Biochemist: The target is RelE, from the Terrabacteria group: MSQYKIEFLKTAEKEFYQLPKEIQKRIANKLESLTINPYPSDVKALKNGEGRLRVRVGDYRMIYRVENDRLVILIIKVGHRKNIYRD

The starting antibody Fv, numbered sequentially along each chain, is: VH: QVQLQQSGPRLVRPSQTLSLTCAISGDSITNSSARWSWIRQSPSRGLEWLGRTVFLEKWINKYAVSVESRITVNPDTSRNQFTLQLNSVTPEDTALYYCARVANTEEMWNVADYWGQGTLVTVSS VL: QSALTQPASVSGSPGQSITISCTGTSSGKGNIDIVHWYQQHPDKAPKVLLYEVDKRISGVSSRFSGSKSGNTASLTISGLQAEDQADYHCQSVEGISILVFGGGTKLTVL

This is the structural model for those sequences.
């Protein structure tokens, strides 16, 4: 099975580093598991999200897209469930 | 009491492959809370993380971009050891090479808590 | 441009307190929210002293303490002793699993 690489949009990277450090650790572990399987059982496809997927980490959410042609998981947004927004 | 014992040649010629072995005692190479890592040290670059392998349902590797095209880290479960292979070496690869266990638990996250004794590898003709 | 900046050297006399700084960048590379500290005596491998800014490894003297303010983490050694003469390295994490080290600080005990 191919291993995916993680990439962050610049804004998502800033959001990630602003999270509480315990949440950063949990999200990092979730990201590591996504490199094995980008479609875990808890994933949700966003309605009208243009291929965007969402997973949960506690009260936090991570929005990403899988770019299979590059074997990349692109992290689009990270934040608390109350603050996470769609475009 | 985890111990990491390194072995391998100390002199490598340019364009050849540097190979080092790290034998693990006091822990299992399949411990999913550990990242089995190689780190090198030189006067010009200080400590430099090169890459690691970890067992999470399967073996998963991650390498530093600077060496990504030349490096392989291979586990050997039967001997409880892992190897570094660095291809196409140049004198810039002369360094003191360490293997290390990098802990990844709720308490200790990405902490190199055990190190091998180090192997000074010289790349010259 | 290094992601983590440490002074090249610091010095102190026995009994004094000294502080070694580790400054990250604002870009998230070298983010110091999670910083570890290693001690390395001559001809020896590094060994971890502190993890996650201020948590001591079991058996490490309480003379070693860590703190963080803004984008700078600090290692403070109080009651300086001759055996504290060593190199000290800070380390952060880039992304999810890449270890990034500072340039190291040589501590001389006078």
């Amino acid at each position: 099975m191919s291993q995916y690489k993680i990439e962050f949009l610049k804004t998502a990277e800033k959001e990630f580093y602003q999270l509480p450090k315990e949440i950063q650790k949990r999200i990092a572990n979730k990201l590591e598991s996504l490199t094995i399987n980008p479609y875990p059982s808890d994933v949700k496809a966003l309605k009208n999200g243009e291929g965007r997927l969402r997973v949960r980490v506690g009260d936090y959410r991570m929005i990403y897209r899988v770019e299979n042609d590059r074997l990349v998981i692109l992290i689009i947004k990270v934040g608390h469930r109350k603050n996470i927004y769609r475009d | 009491q985890v111990q990491l014992q390194q072995s391998g040649p100390r002199l490598v010629r340019p364009s050849q492959t540097l190979s080092l072995t790290c034998a693990i005692s006091g822990d299992s190479i399949t411990n999913s809370s550990a990242r089995w890592s190689w780190i090198r040290q030189s006067p010009s670059r200080g400590l430099e993380w090169l890459g690691r392998t970890v067992f999470l349902e399967k073996w998963i590797n991650k390498y530093a971009v600077s060496v990504e095209s030349r490096i392989t880290v291979n586990p050997d479960t039967s001997r409880n050891q892992f190897t570094l292979q660095l291809n196409s070496v140049t004198p810039e690869d002369t360094a003191l090479y360490y293997c290390a266990r990098v802990a990844n638990t709720e308490e200790m996250w990405n902490v190199a808590d055990y190190w091998g004794q180090g192997t000074l590898v010289t790349v010259s003709s | 441009q290094s992601a983590l900046t440490q002074p090249a050297s610091v010095s102190g006399s026995p009994g004094q307190s000294i502080t070694i700084s580790c400054t990250g960048t604002s870009s998230g590379k070298g983010n110091i929210d999670i910083v570890h500290w290693y001690q390395q005596h001559p001809d020896k491998a590094p060994k971890v002293l502190l993890y996650e800014v201020d948590k001591r490894i079991s058996g490490v003297s309480s003379r070693f303490s860590g703190s963080k303010s803004g984008n700078t983490a600090s290692l403070t050694i109080s009651g300086l002793q001759a055996e504290d003469q060593a190199d000290y390295h800070c380390q952060s994490v880039e992304g999810i699993s890449i270890l990034v080290f500072g340039g190291g600080t040589k501590l001389t005990v006078l």

Where do they meet?

Structural biologist: Mostly along RelE's helices. Heavy-chain Arg35 and Arg52 form salt bridges with target Glu32, heavy-chain Trp109 lies against target Lys25 and Ala28, and the light chain reaches target Tyr17, Lys21 and Leu31. All structures and binding effects here are computed predictions, not measurements.

Biochemist: What about arginine in place of heavy-chain Lys58, with glycine in place of light-chain Asp33?

Structural biologist: The lysine rests on target Met1 and Ile36, while the aspartate grazes target Tyr17 and Lys21. The pair is predicted to strengthen binding, so this mutant becomes the working design. Arginine hydrogen-bonds to the backbone of target Ser2, a plausible gain, though either edit could be responsible.

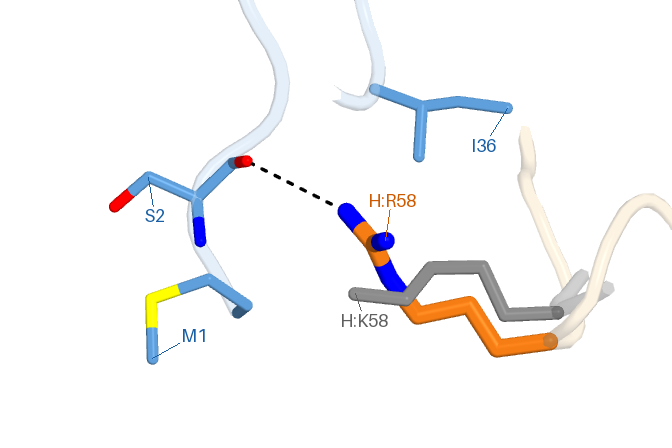
Arginine (orange) in place of heavy-chain Lys58 (gray), with target Met1, Ser2 and Ile36 (blue). The close-ups each come from a single predicted structure, whose polar contacts are dashed; only those that persist from model to model count as bonds in the text.

Biochemist: And leucine in place of light-chain Ile34, which contacts target Lys21 and Lys25?

Structural biologist: That is predicted to bind worse, so isoleucine stays. Leucine meets the same lysines, but light-chain Glu52 loses a backbone hydrogen bond with target Lys21. Different branching may shift the neighbouring packing.

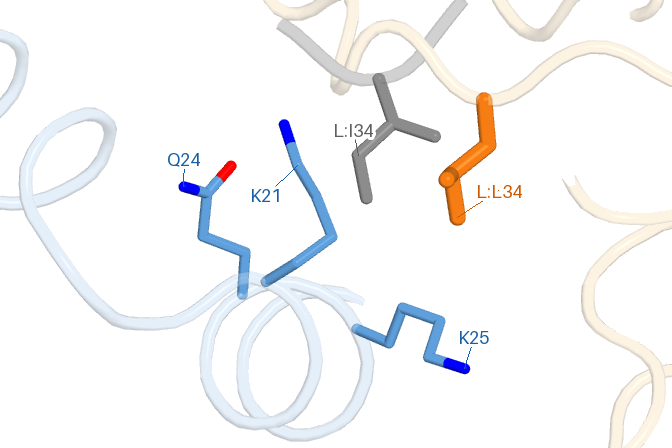
Leucine in place of light-chain Ile34, with target Lys21, Gln24 and Lys25.

Biochemist: Leucine in place of light-chain Gly30, which has no consistent contact?

Structural biologist: It is predicted to be beneficial and is kept. Leucine only brushes target Tyr17, so it may act by making the loop less flexible.

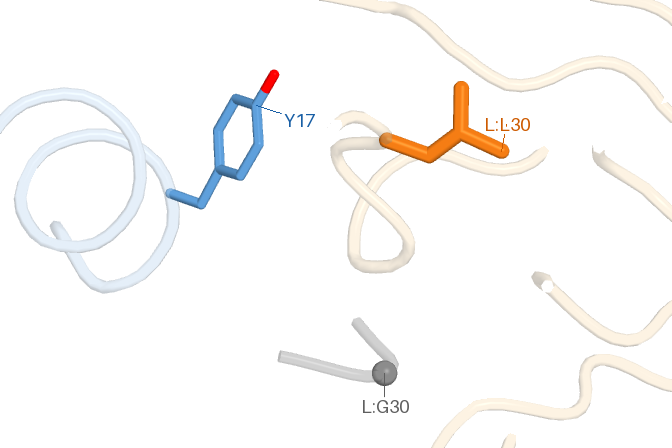
Leucine in place of light-chain Gly30 near target Tyr17, with the old binder overlaid on the new pose.

Biochemist: Leucine in place of light-chain Ile34 again, now with threonine in place of light-chain Ser97?

Structural biologist: The originals contact target Lys21 and, faintly, Glu32. Predicted binding is much weaker, and both edits are dropped. Those contacts persist, but heavy-chain Arg58 loses a hydrogen bond to target Met1, and heavy-chain Glu68 its salt bridge to target Lys5. Perhaps the whole antibody shifts.

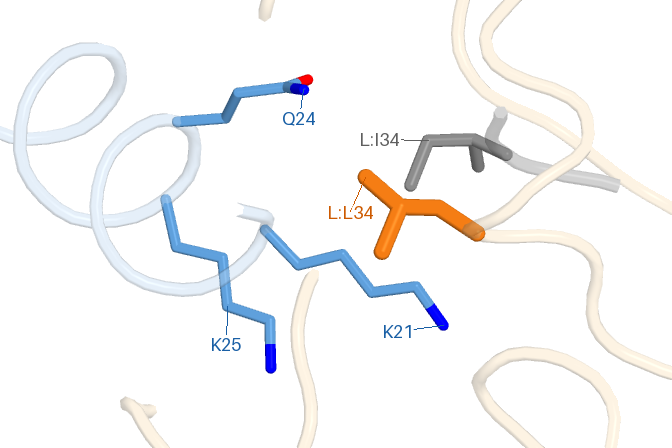
Leucine in place of light-chain Ile34, beside target Lys21, Gln24 and Lys25.

Biochemist: What does arginine do in place of heavy-chain Asn110, which lacks a regular target partner?

Structural biologist: It is predicted to be harmful and is set aside. Arginine gains a hydrogen bond to target Asn29 and a salt bridge to Glu32, but packing against target Phe16, Gln24 and Glu32 is lost elsewhere. Accommodating it may cost more than the bonds repay.

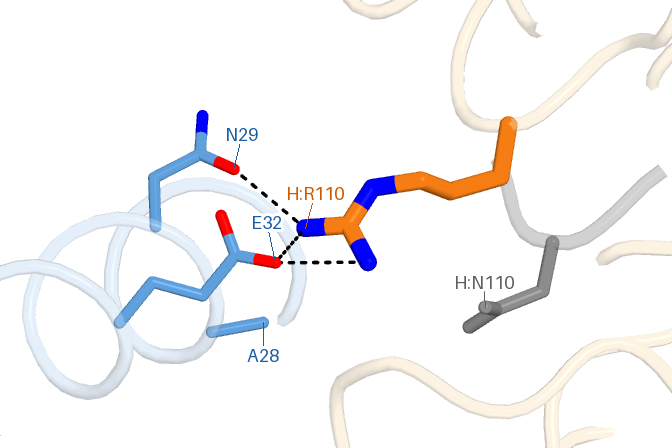
Arginine in place of heavy-chain Asn110, with target Ala28, Asn29 and Glu32.

Biochemist: Take glutamate in place of heavy-chain Arg35, tyrosine in place of heavy-chain Trp109, and tryptophans in place of light-chain Asn31 and Ile34.

Structural biologist: Together the originals engage target Tyr17, Lys21, Gln24, Lys25, Ala28 and Glu32. The mutant is predicted to bind far worse and is discarded. No reliable pose emerges. Repulsion between the new glutamate and target Glu32 is one possible cause.

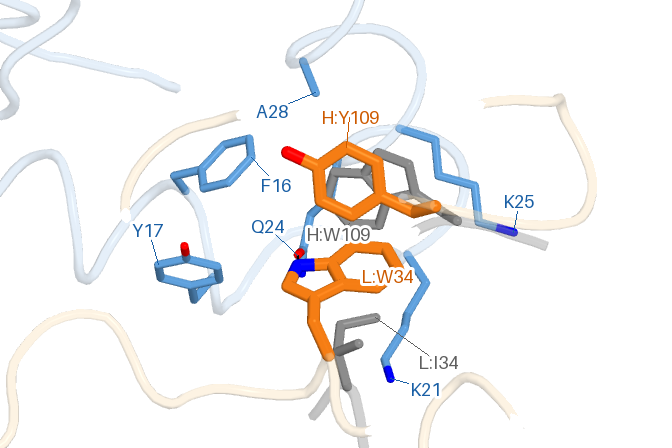
Tyrosine in place of heavy-chain Trp109 and tryptophan in place of light-chain Ile34, with target Tyr17, Lys21, Lys25 and Ala28.

Biochemist: How about glutamine, alanine and arginine in place of heavy-chain Glu57, Ile60 and Asn110, respectively, plus proline in place of light-chain Ile96?

Structural biologist: Heavy-chain Glu57 grazes target Ile36, heavy-chain Ile60 meets target Gln3 and Ile36, and light-chain Ile96 covers target Phe8, Phe16, Ala28 and Leu31. The combination is predicted to be helpful, and all four edits join the working design.

Glutamine and alanine make little contact, arginine again bonds to target Asn29 and Glu32, and proline keeps the hydrophobic patch except Phe16. Since arginine alone is predicted to be harmful, its companions may accommodate it or simply outweigh it.

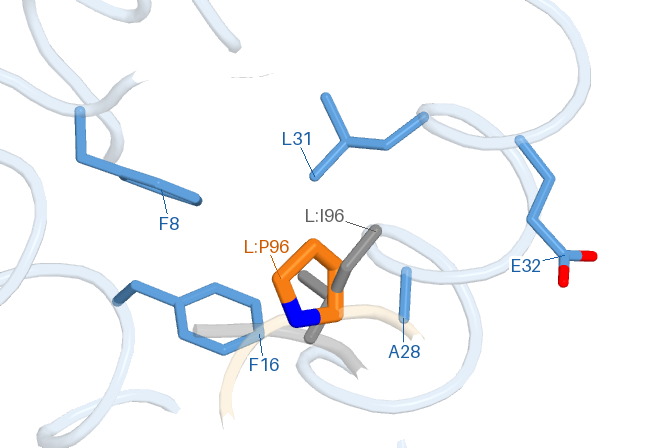
Proline in place of light-chain Ile96, with target Phe8, Phe16, Ala28, Leu31 and Glu32.

Biochemist: Tyrosine in place of heavy-chain Trp59, which skims target Gln3 and Ile36?

Structural biologist: It is predicted to weaken binding, so tryptophan remains. Tyrosine brushes only Gln3. Such faint contacts explain little, but the larger ring may support its own loop.

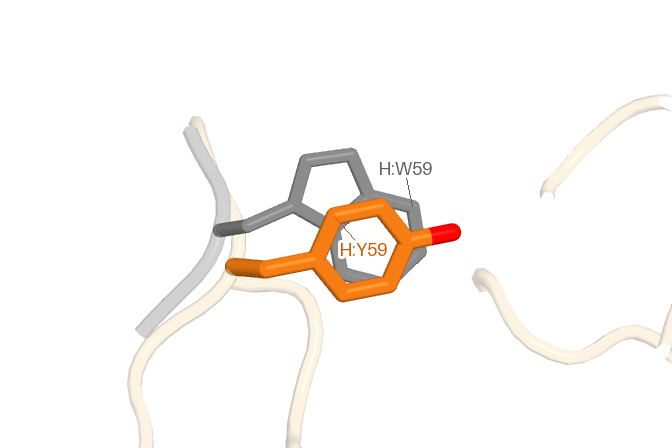
Tyrosine in place of heavy-chain Trp59, with no target residue close enough to draw.

Biochemist: Proline in place of light-chain Leu30, at the edge of target Tyr17?

Structural biologist: The predicted effect is neutral, and leucine stays. Proline also grazes Tyr17. Light-chain Lys29 loses its hydrogen bond there while light-chain Ser97 gains one to target Glu32, possibly an even trade.

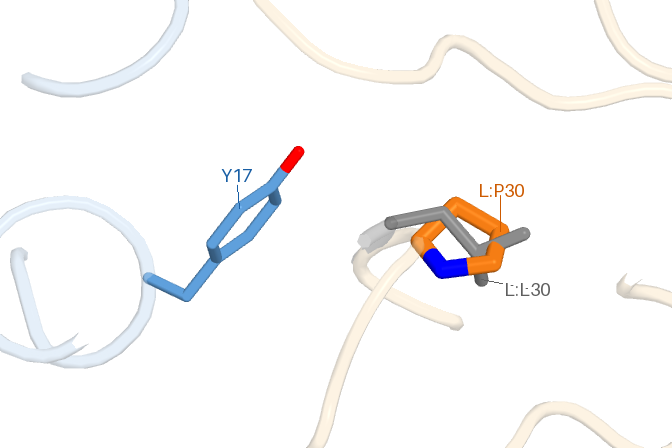
Proline in place of light-chain Leu30, with target Tyr17.

Biochemist: Histidine in place of heavy-chain Arg58?

Structural biologist: Arginine now lies against target Met1 and Ile36 and hydrogen-bonds to the target backbone at Ser2 and Ile36. Histidine is predicted to be deleterious and is not kept. It retains the packing without those bonds, probably for lack of reach.

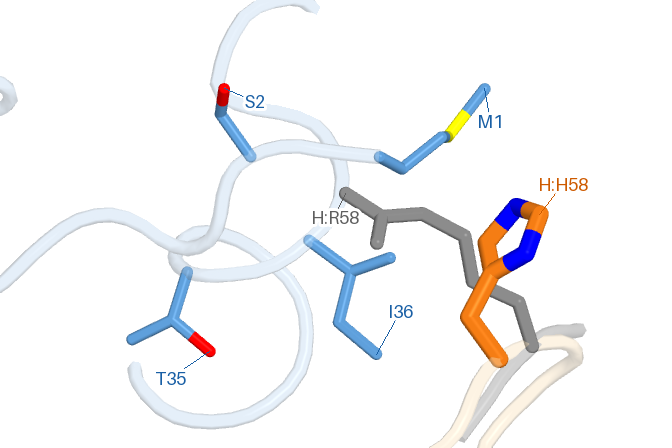
Histidine in place of heavy-chain Arg58, with target Met1, Ser2, Thr35 and Ile36.

Biochemist: Consider tyrosine, phenylalanine and asparagine in place of heavy-chain Arg52, Leu56 and Arg58, with alanine in place of light-chain Gly33.

Structural biologist: The first two originals engage target Glu32, the third holds the target backbone, and glycine skims target Lys21. This mutant is predicted to bind much worse and is dropped. Tyrosine reduces a salt bridge to a hydrogen bond and asparagine loses the backbone bonds, though phenylalanine and alanine pack against the target. The polar losses seem the likelier cause.

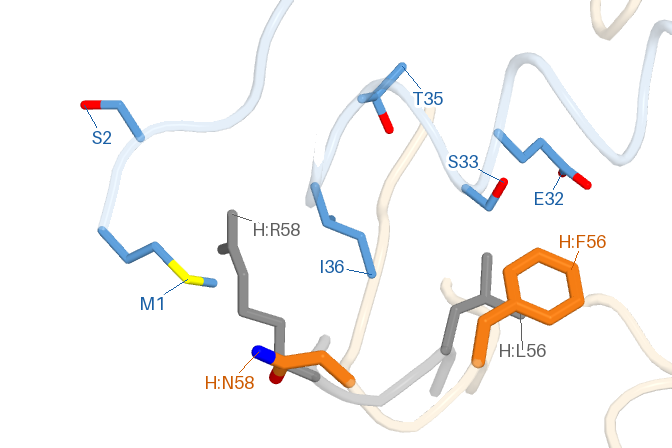
Asparagine and phenylalanine in place of heavy-chain Arg58 and Leu56, with target Met1, Ser2, Glu32 and Ile36.

Biochemist: Glycine and asparagine in place of light-chain Lys29 and Gly33?

Structural biologist: The lysine lies along target Glu13 and Tyr17, and the original glycine just reaches target Lys21. Predicted binding weakens, so neither edit stays. The backbone bond to Tyr17 survives and asparagine adds little, so losing the lysine's packing may be the cost.

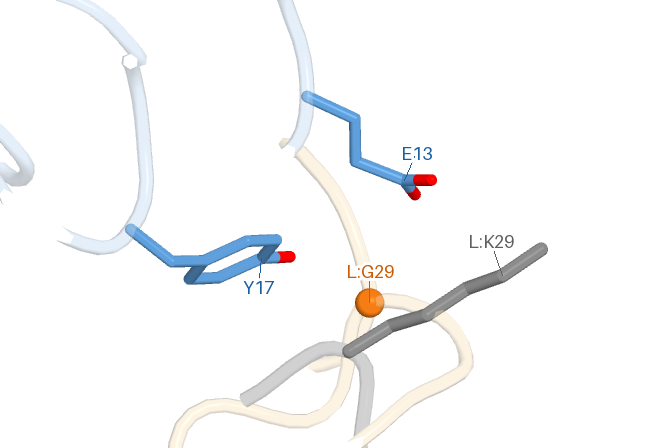
Glycine in place of light-chain Lys29, with target Glu13 and Tyr17.

Biochemist: Histidine in place of heavy-chain Leu56, with phenylalanine in place of light-chain Pro96?

Structural biologist: Leucine rests on target Glu32, and proline on target Phe8, Ala28 and Leu31. The pair is predicted to be strongly deleterious and is rejected. Histidine leaves Glu32, while phenylalanine spreads onto target Ile6 and Glu32. Lost leucine packing or crowding by the ring could be responsible.

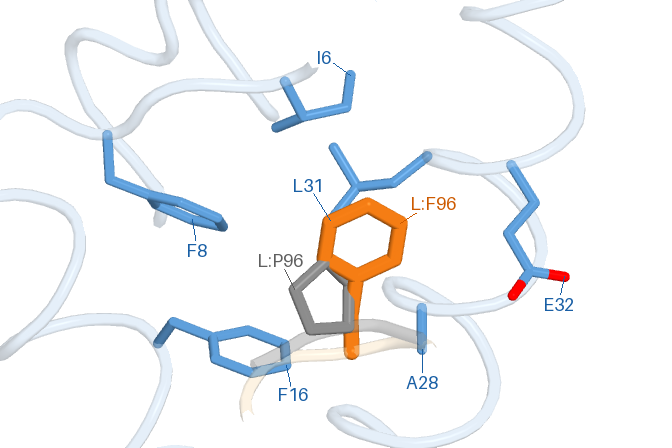
Phenylalanine in place of light-chain Pro96, with target Ile6, Phe8, Ala28, Leu31 and Glu32.

Biochemist: Glutamate in place of heavy-chain Trp109, which covers target Lys25 and Ala28 and hydrogen-bonds to Asn29?

Structural biologist: Binding is predicted to be far worse, so tryptophan stays. There is no trustworthy pose to inspect. Presumably a small, charged side chain cannot replace a broad ring against the helix, even beside a lysine.

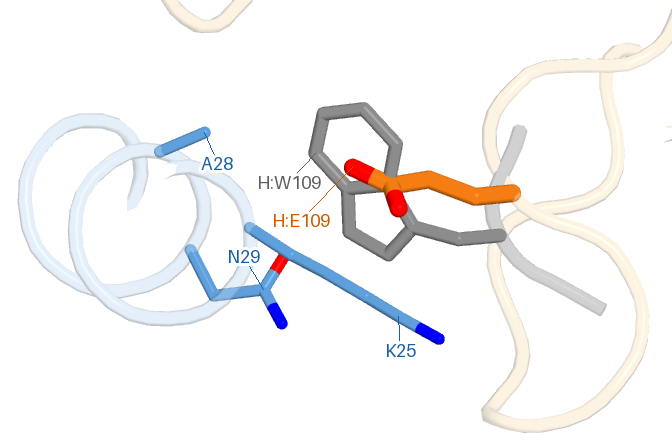
Glutamate in place of heavy-chain Trp109, with target Lys25, Ala28 and Asn29.

Biochemist: What of glutamine and isoleucine in place of heavy-chain Arg58 and Ala60, with phenylalanine and isoleucine in place of light-chain Leu30 and Pro96?

Structural biologist: Arginine holds the target backbone, proline covers the hydrophobic patch, and the other two make glancing contacts. The set is predicted to be very harmful and is dropped. Both isoleucines add packing, but glutamine loses target Met1 and the backbone bonds. That loss may contribute, though it is not isolated here.

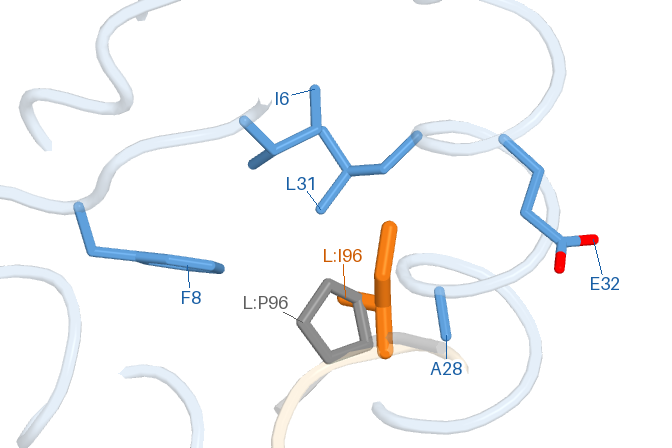
Isoleucine in place of light-chain Pro96, with target Ile6, Phe8, Ala28, Leu31 and Glu32.

Biochemist: Valine in place of light-chain Leu30, in light contact with target Tyr17?

Structural biologist: It is predicted to be harmless but no better, leaving the working design unchanged. Valine grazes Tyr17 too, suggesting that exact shape matters little here.

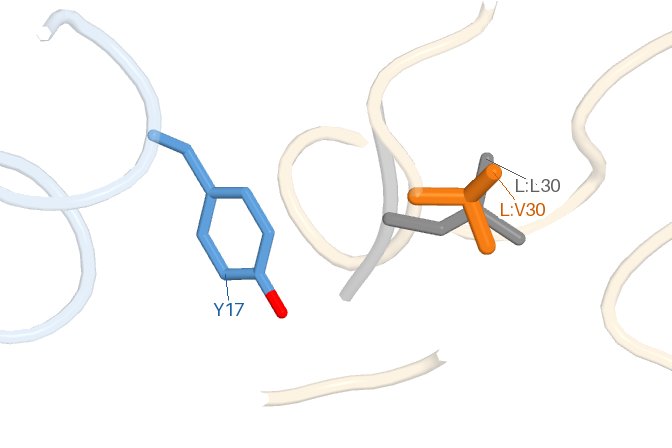
Valine in place of light-chain Leu30, with target Tyr17.

Biochemist: Tyrosine in place of light-chain Glu52?

Structural biologist: Glutamate forms salt bridges with target Lys21 and Lys25 but sits near the like-charged target Glu22. The edit is predicted to weaken binding and is not adopted. Tyrosine offers just a hydrogen bond to Lys25, so the lost attraction apparently outweighs any relief from repulsion.

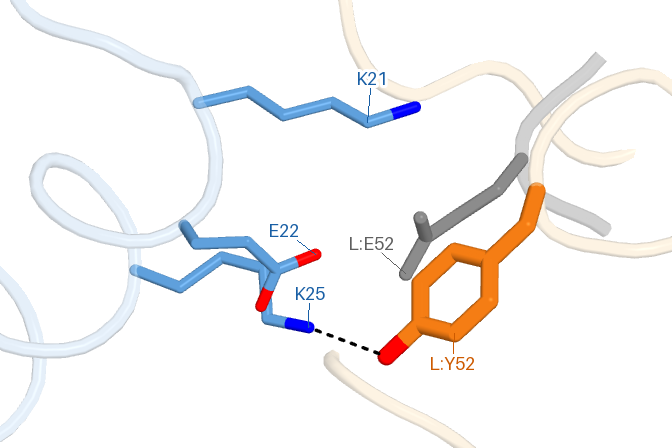
Tyrosine in place of light-chain Glu52, with target Lys21, Glu22 and Lys25.

Biochemist: Isoleucine in place of heavy-chain Ala60, with glycine in place of light-chain Leu30?

Structural biologist: Alanine brushes target Gln3 and Ile36, and leucine target Tyr17. The mutant is predicted to bind worse, so the working design stands. Isoleucine meets target Ile36 while heavy-chain Arg58 loses its hold there, and glycine loses Tyr17. Competition for Ile36 or a looser loop could explain it.

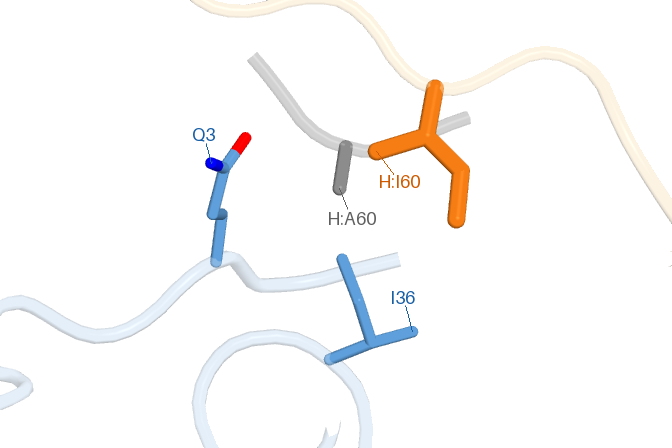
Isoleucine in place of heavy-chain Ala60, with target Gln3 and Ile36.

Biochemist: Which design ranks highest overall?

Structural biologist: The one carrying heavy-chain Gln57, Arg58, Ala60 and Arg110 with light-chain Leu30, Gly33 and Pro96. It is predicted to bind far better than the start, with a confidently modelled interface.

Its sequence is: VH: QVQLQQSGPRLVRPSQTLSLTCAISGDSITNSSARWSWIRQSPSRGLEWLGRTVFLQRWANKYAVSVESRITVNPDTSRNQFTLQLNSVTPEDTALYYCARVANTEEMWRVADYWGQGTLVTVSS VL: QSALTQPASVSGSPGQSITISCTGTSSGKLNIGIVHWYQQHPDKAPKVLLYEVDKRISGVSSRFSGSKSGNTASLTISGLQAEDQADYHCQSVEGPSILVFGGGTKLTVL

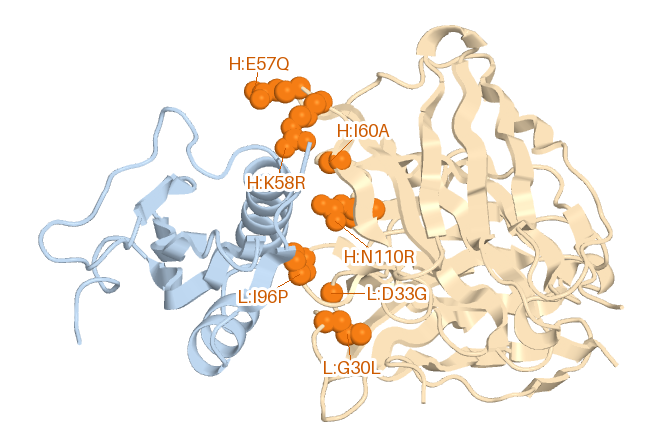
The whole final complex, with RelE pale blue, the antibody pale orange and side chains that differ from the start as orange spheres.

Biochemist: So what does RelE want from a binder?

Structural biologist: The predictions favor a broad aromatic ring at heavy-chain 109 against the target helix, arginine at heavy-chain 58 to reach the target backbone, and an acid at light-chain 52 facing target Lys21 and Lys25. They also prefer isoleucine at light-chain 34 and tryptophan at heavy-chain 59, while light-chain 30 accepts leucine, valine or proline.

With less certainty, because those edits come in groups, they favor heavy-chain Arg35, Arg52 and Leu56 around target Glu32, light-chain Lys29 along target Tyr17, and compact light-chain Pro96 on the hydrophobic patch. Heavy-chain Arg110 is favored only as part of its combination.

They argue against acid at heavy-chain 109, shorter side chains at heavy-chain 58, glycine at light-chain 30, and new contacts that come at the expense of a neighbour's.